The binder covers a largely helical, acid-rich surface on a CsbD family protein from Pelomicrobium, where aspartates and glutamates lie among several basic residues and short loops. No binding measurements stand behind what follows: every structure and outcome is a prediction.

Target sequence: MAIDILNSNWKEFRPHAKQWWGELTEDDLDEVEGRRERLIELLQQRYGRTREEAEVDVERFLVRASRFLRPNH

Starting antibody Fv: VH: EVQLVESGGGLVQPGGSLRLSCAASGFTFSSYNFHWVRQAPGKGLEWVAAIRPKSGTTYYADSVKGRFTISADTSKNTAYLQMNSLRAEDTAVYYCSRKRRFPSGLVWGQGTLVTVSS VL: DIQMTQSPSSLSASVGDRVTITCRASQDIYSNLAWYQQKPGKAPKLLIYSASNLESGVPSRFSGSRSGTDFTLTISSLQPEDFATYYCQQLNGYPWTFGQGTKVEIK

Co-folded model of the target and the binder:
Amino acid sequence: MAIDILNSNWKEFRPHAKQWWGELTEDDLDEVEGRRERLIELLQQRYGRTREEAEVDVERFLVRASRFLRPNH
Amino acid sequence: EVQLVESGGGLVQPGGSLRLSCAASGFTFSSYNFHWVRQAPGKGLEWVAAIRPKSGTTYYADSVKGRFTISADTSKNTAYLQMNSLRAEDTAVYYCSRKRRFPSGLVWGQGTLVTVSS
Amino acid sequence: DIQMTQSPSSLSASVGDRVTITCRASQDIYSNLAWYQQKPGKAPKLLIYSASNLESGVPSRFSGSRSGTDFTLTISSLQPEDFATYYCQQLNGYPWTFGQGTKVEIK
Repeated sequence: MAIDILNSNWKEFRPHAKQWWGELTEDDLDEVEGRRERLIELLQQRYGRTREEAEVDVERFLVRASRFLRPNH
Repeated sequence: EVQLVESGGGLVQPGGSLRLSCAASGFTFSSYNFHWVRQAPGKGLEWVAAIRPKSGTTYYADSVKGRFTISADTSKNTAYLQMNSLRAEDTAVYYCSRKRRFPSGLVWGQGTLVTVSS
Repeated sequence: DIQMTQSPSSLSASVGDRVTITCRASQDIYSNLAWYQQKPGKAPKLLIYSASNLESGVPSRFSGSRSGTDFTLTISSLQPEDFATYYCQQLNGYPWTFGQGTKVEIK
């Protein structure tokens, strides 16, 4: 089963998402709750992204934000 | 149509308690954060509290923390503000509001007056 | 907490005048700023959202702008119905904070 890294790590990723996408409000981030589709919709609305552009932005974010996760032993 | 209707305001003595209700209609209740904002007579606007009904996460202004409790009942599409240990400075019109996703701004109810006086 | 410093606290102007009201945020709030009009006994009414976007049904004489953490509401030609108190509000994060308000009086 593939792990949804965004959903599984949302608590850790959320403050980094705010830094990455400053136009997203704290209310917007509460609404995301680690859900990829909701994040994409917000990026389209707040940043004028196409869906494809928003998907690329999310992937870039996930690559960068994964550096902040605690390593497994 | 989106509607927010506040109720439960009234006159109460200092140290007393009061519960405000915000009945919501015209949208999926659990999908939005709900807020209480107050305005003392002749004064500006002050945010009081917020709740995300889906997770139960709550936020409070320092001025009410420990005395006020925000809650929600999704089966009744209603948010509540339980106000305990009321003080004269809590006298205000209390508005229920919801942030719109787009355009981003507040949807407001008509307000309910709370007067805390001996 | 994010402080919103609104100025002036009041002003008087004639019909037809250009009026500007400013808010300064104590830290970056991006475009997460709304402007409201409030008349006595009424709930606030949204005028401008996301710093510069005109709410549907609001007259085009109202406009908003942002420069960094400085935000401006402009009424290009003041009308008698514009007598009201105006508030800015940041929606960037909790606690949500409002400017102190600007009372606009028509001469």

Heavy-chain residues are marked H:, light-chain residues L:, and target residues have no prefix. Numbering runs sequentially along each chain. Each design is made from, and compared with, the best so far, called the template.

## Design 1: H:K99R

What happens when one positive residue replaces another in CDR-H3, with H:K99R?

Result: Computed binding goes down sharply. The lysine lies against D27 and forms a salt bridge with D28, close to the target's R46. The arginine variant cannot be placed reliably, so its contacts are unknown. Its broader tip may fit poorly here despite the conserved charge.

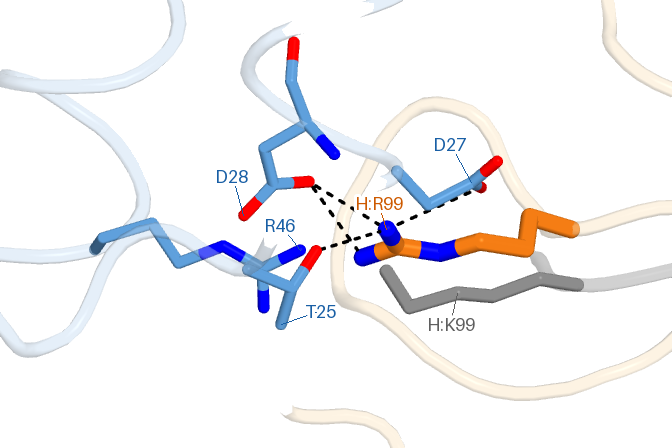
H:K99R near T25, D27, D28 and R46, with the old side chain gray, the new one orange and target residues blue. These views use one predicted model apiece and draw its polar contacts as dashes; the description keeps to bonds found in a majority of the models.

## Design 2: L:Y30Q

How does glutamine compare with an aromatic ring in CDR-L1, in L:Y30Q?

Result: The design underperforms in silico. Tyrosine rests against G22 and E23 in a target loop, while the variant's binding geometry is uncertain. A flat ring plausibly covers this loop better than a flexible amide.

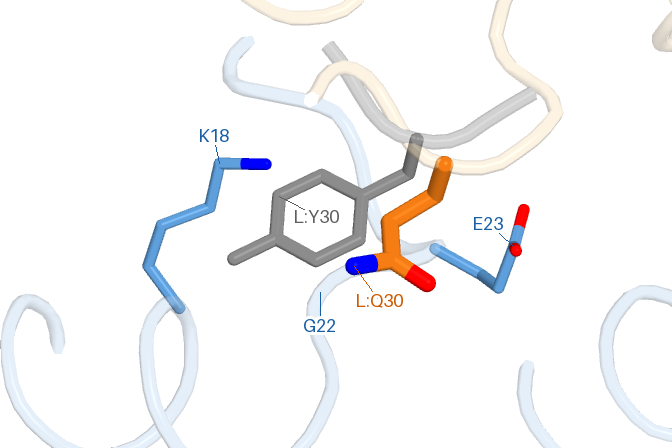
L:Y30Q beside K18, G22 and E23.

## Design 3: H:R52H and L:N32R

What follows from pairing H:R52H in CDR-H2 with L:N32R in CDR-L1?

Result: The pair is expected to hurt. H:R52 forms a salt bridge with E33 and hydrogen-bonds to the D30 backbone; L:N32 hydrogen-bonds to the E23 backbone and touches T25. No dependable arrangement emerges for the variant, and neither swap can be singled out.

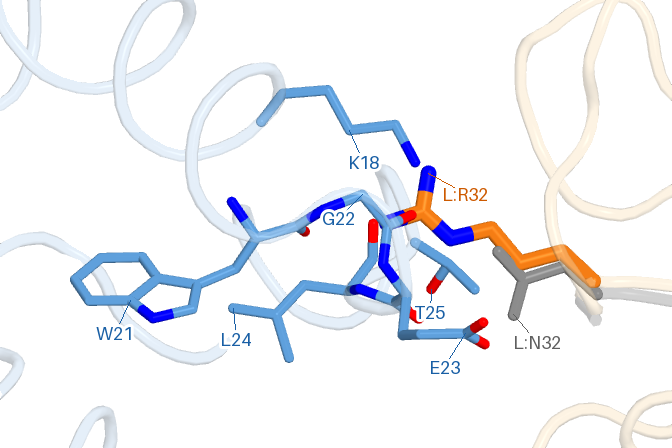
L:N32R, laid onto the template's pose, near K18 and the W21 to T25 loop.

## Design 4: H:S55H

What does a larger side chain do in CDR-H2, with H:S55H?

Result: Computed binding goes down. Serine only grazes E33, and the model cannot settle on a placement with histidine. The contacts do not explain the loss.

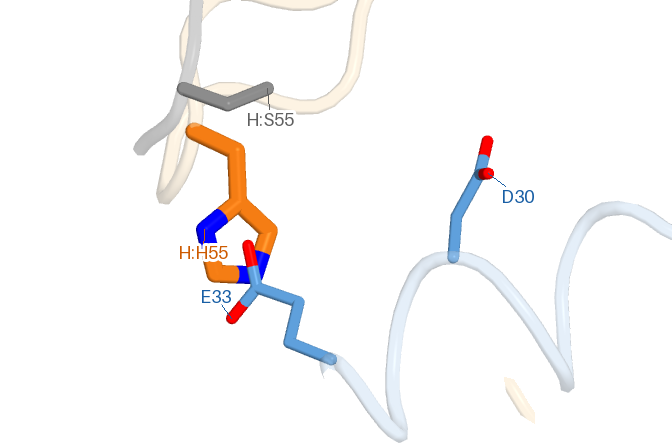
H:S55H, laid onto the template's pose, near D30 and E33.

## Design 5: H:Y59R

How does H:Y59R, also in CDR-H2, fare?

Result: It outperforms in silico and becomes the template. Tyrosine's hydrogen bond to D30 gives way to a salt bridge with the same residue. The arginine also comes near the target's R14, but here the attraction appears to outweigh that repulsion.

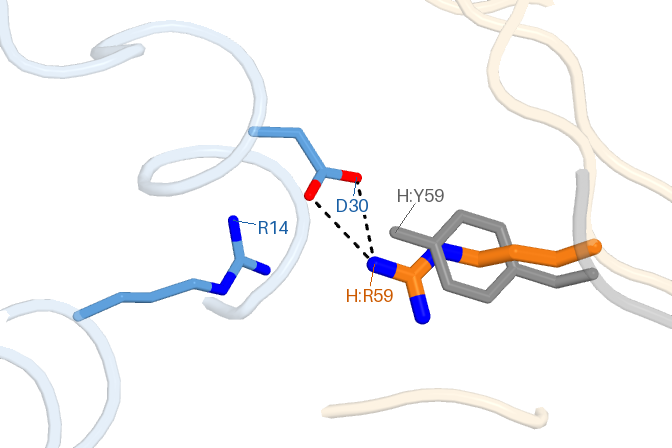
H:Y59R with R14 and D30.

## Design 6: H:R52N and L:Y30Q

What do the neutral amides of H:R52N and L:Y30Q do together?

Result: They underperform in silico. H:N52 keeps the hydrogen bond to the D30 backbone but loses the salt bridge with E33, which picks up a hydrogen bond from H:S55. L:Q30 still lies against G22 and E23. The lost charge pair may matter, but L:Y30Q was unfavorable alone, so it could account for the decline.

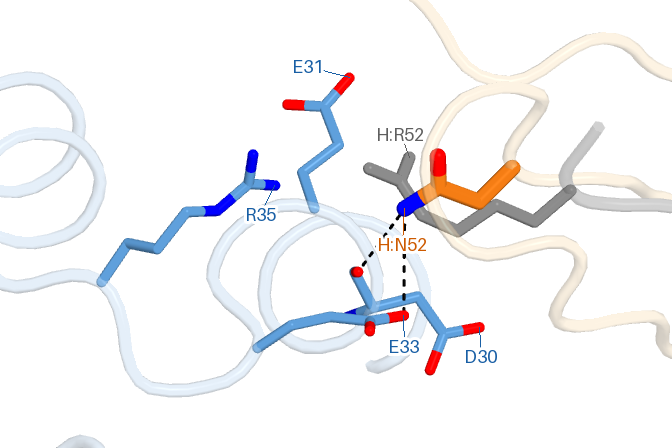
H:R52N among D30, E31, E33 and R35.

## Design 7: H:N33S and L:G93E

What about H:N33S in CDR-H1 combined with L:G93E in CDR-L3?

Result: Computed binding goes up, and both swaps enter the template. Serine preserves asparagine's hydrogen bond to D27 with less bulk. Glutamate settles against E26, which glycine hardly reached.

Neighbors adjust too: H:R52 gains a salt bridge with D27 and escapes the like charge of R35, while the L:Y94 backbone hydrogen-bonds to E26. The benefit may come from this rearrangement, and cannot be assigned to either swap.

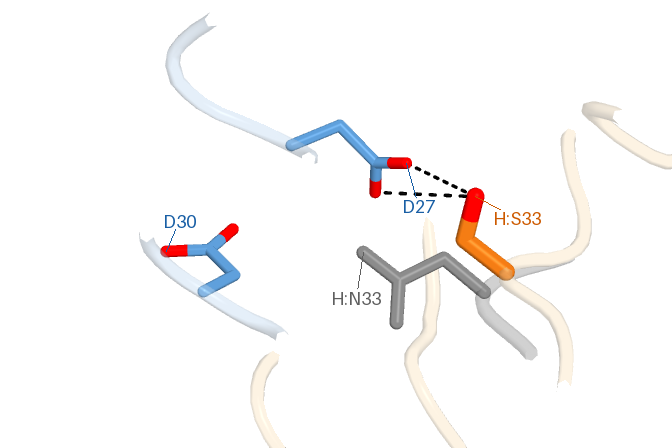
H:N33S near D27 and D30.

## Design 8: H:K99H and L:S31Y

How does the interface respond to two rings, H:K99H in CDR-H3 and L:S31Y in CDR-L1?

Result: The pair is expected to hurt badly. H:K99 by now forms salt bridges with both D27 and D28, and L:S31 hydrogen-bonds to E23 through backbone and side chain. The variant has no trustworthy placement. Histidine, shorter and mostly neutral, probably substitutes poorly for lysine, though the tyrosine may also contribute.

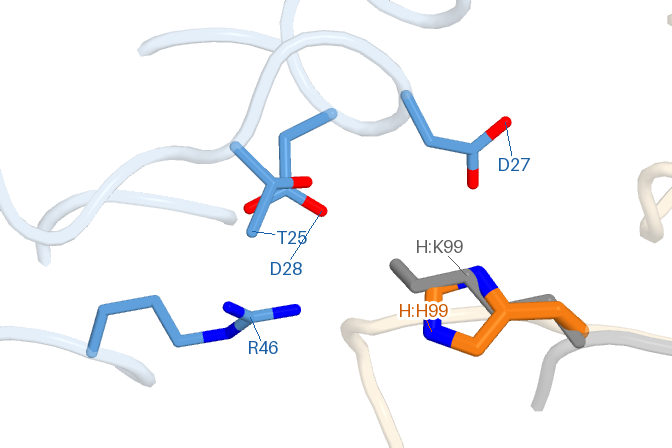
H:K99H, laid onto the template's pose, near T25, D27, D28 and R46.

## Design 9: H:K99R

What does H:K99R do alone on the current template?

Result: Computed binding again falls steeply. Lysine's pairing with D27 and D28 gives way to an unresolved complex. The same outcome in two backgrounds suggests that this site selects for shape as well as charge.

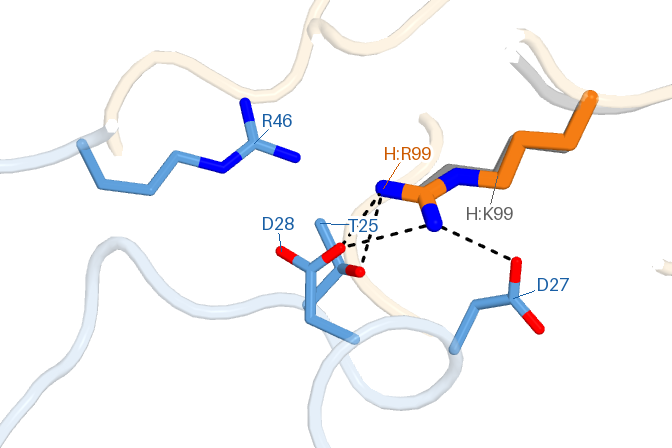
H:K99R beside T25, D27, D28 and R46.

## Design 10: H:S55R and L:Y94N

What comes of H:S55R in CDR-H2 with L:Y94N in CDR-L3?

Result: The design underperforms in silico by a wide margin. Arginine, like serine, only brushes E33. Asparagine retains the hydrogen bonds to E26 and D27 but lacks the ring's close fit against them, and H:S33 loses its bond to D27. Lost packing is a plausible cause, although the swaps are not separated.

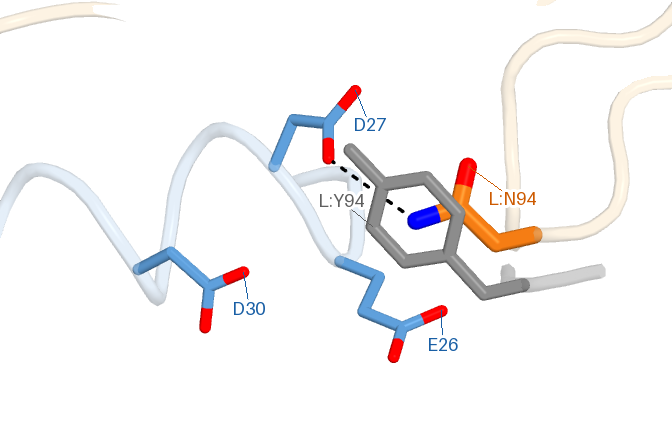
L:Y94N with E26, D27 and D30.

## Design 11: L:N92K

What happens when L:N92K puts a CDR-L3 lysine beside the target's K18?

Result: The swap is expected to help, and it joins the template. Asparagine hydrogen-bonds to K18. Lysine instead lies along K18 and reaches the backbone of G22 and L24, keeping the main-chain bond to E26. Its amino group suits backbone carbonyls, and L:E93 gains a salt bridge with K18, which probably offsets the neighboring positive charges.

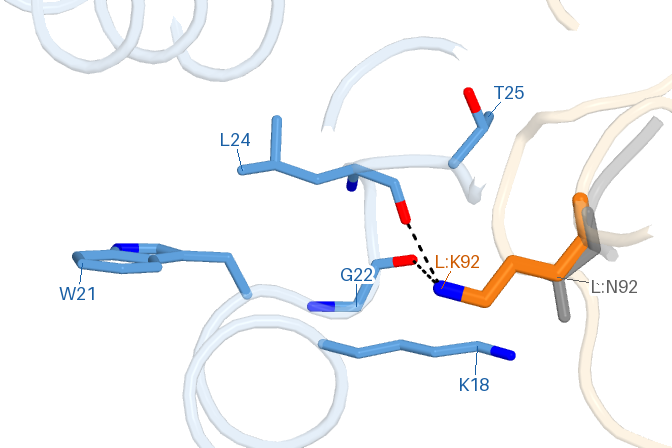
L:N92K with K18, W21, G22, L24 and T25.

## Design 12: H:R59Y

What does restoring the original tyrosine, with H:R59Y, do now?

Result: Computed binding holds about level, and the template keeps arginine. Tyrosine hydrogen-bonds to D30 and leans against it, giving up the salt bridge but avoiding repulsion from R14. Some packing elsewhere is lost. Arginine's earlier advantage seems to depend on the surrounding residues.

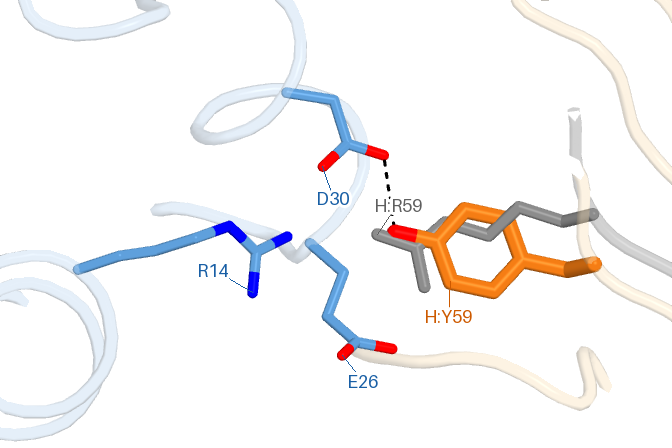
H:R59Y near R14, E26 and D30.

## Design 13: H:F102S

How does shrinking a CDR-H3 ring, with H:F102S, play out?

Result: The design ties in silico, so phenylalanine stays. Its ring covers E41, L42 and Q45, whereas the serine residue makes a backbone hydrogen bond to R46. Either that bond compensates or the ring contributes little.

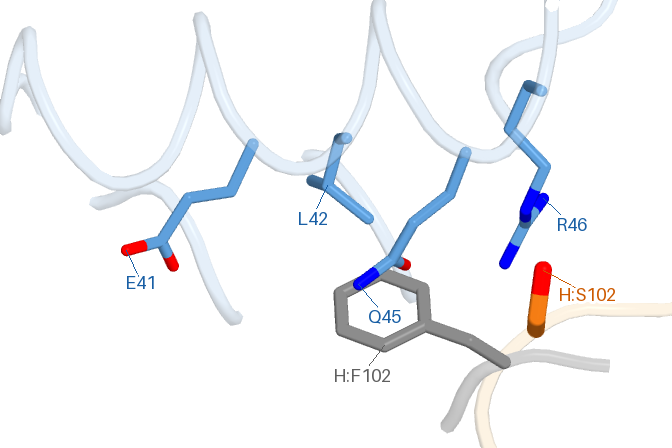
H:F102S near E41, L42, Q45 and R46.

## Design 14: L:N32F and L:Y94H

What is the effect of L:N32F in CDR-L1 alongside L:Y94H in CDR-L3?

Result: Computed binding goes down a long way. L:N32 bonds to the E23 backbone, which phenylalanine's side chain cannot do, and L:Y94 both covers and hydrogen-bonds to E26 and D27. The variant's position on the target is unclear, and either swap could be responsible.

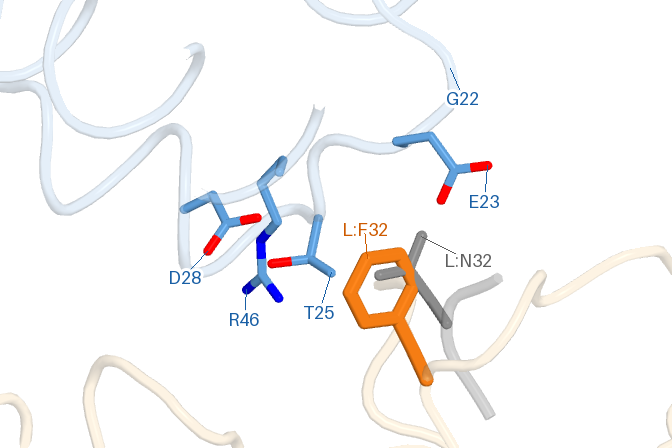
L:N32F near G22, E23, T25, D28 and R46.

## Design 15: H:R101W

What if CDR-H3 trades a charge for a large ring, in H:R101W?

Result: It underperforms in silico. Arginine forms salt bridges with E31 and E41, and its backbone bonds to R46. Tryptophan contacts E31 and L42 but makes none of those bonds. The charge pairs appear to be worth more than the new packing, even with R38 nearby.

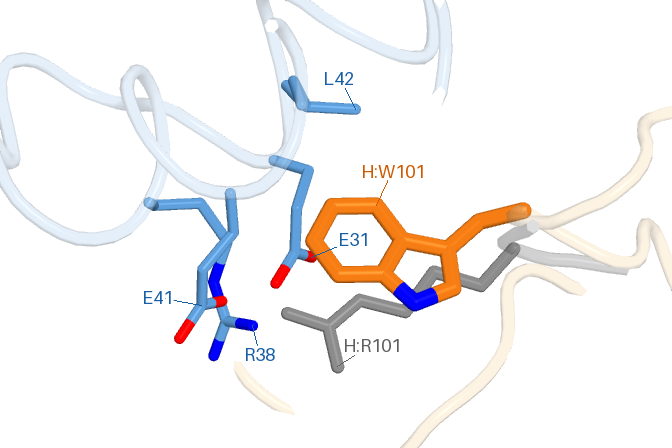
H:R101W among E31, R38, E41 and L42.

## What the target favors

Design 11 is the overall best, carrying H:N33S, H:Y59R, L:N92K and L:G93E. It far outperforms the starting antibody in silico, with a confidently modelled interface.

Final sequence: VH: EVQLVESGGGLVQPGGSLRLSCAASGFTFSSYSFHWVRQAPGKGLEWVAAIRPKSGTTRYADSVKGRFTISADTSKNTAYLQMNSLRAEDTAVYYCSRKRRFPSGLVWGQGTLVTVSS VL: DIQMTQSPSSLSASVGDRVTITCRASQDIYSNLAWYQQKPGKAPKLLIYSASNLESGVPSRFSGSRSGTDFTLTISSLQPEDFATYYCQQLKEYPWTFGQGTKVEIK

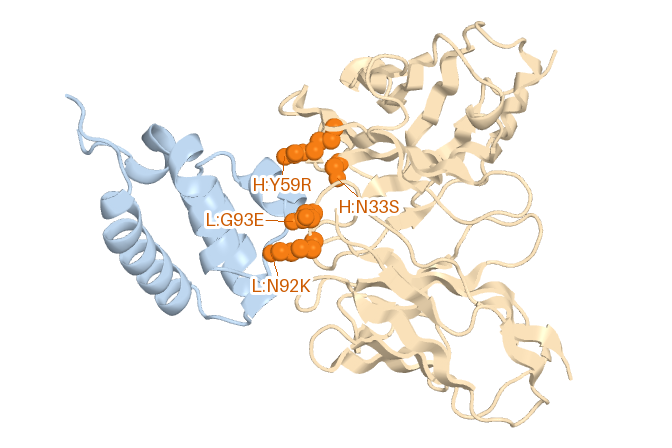
The final complex, with the target pale blue, the binder pale orange and side chains changed from the start as orange spheres.

The predictions favor positive heavy-chain residues facing the target's acids: lysine specifically at H:99 for D27 and D28, and arginine at H:101 for E31 and E41. Arginine at H:52 also pairs with D27, though it is never tested alone. Position H:59 accepts arginine or tyrosine against D30, and H:102 accepts phenylalanine or serine.

On the light chain, they favor tyrosine at L:30 over G22 and E23, and lysine at L:92 reaching the loop backbone, with L:E93 paired to K18. Evidence for L:E93 and H:S33, and for keeping L:S31, L:N32 and the ring of L:Y94, comes only from paired swaps.

The predictions argue against replacing H:K99, even with arginine, enlarging H:S55, exchanging H:R101 for tryptophan, or crowding the small polar residues that face E23.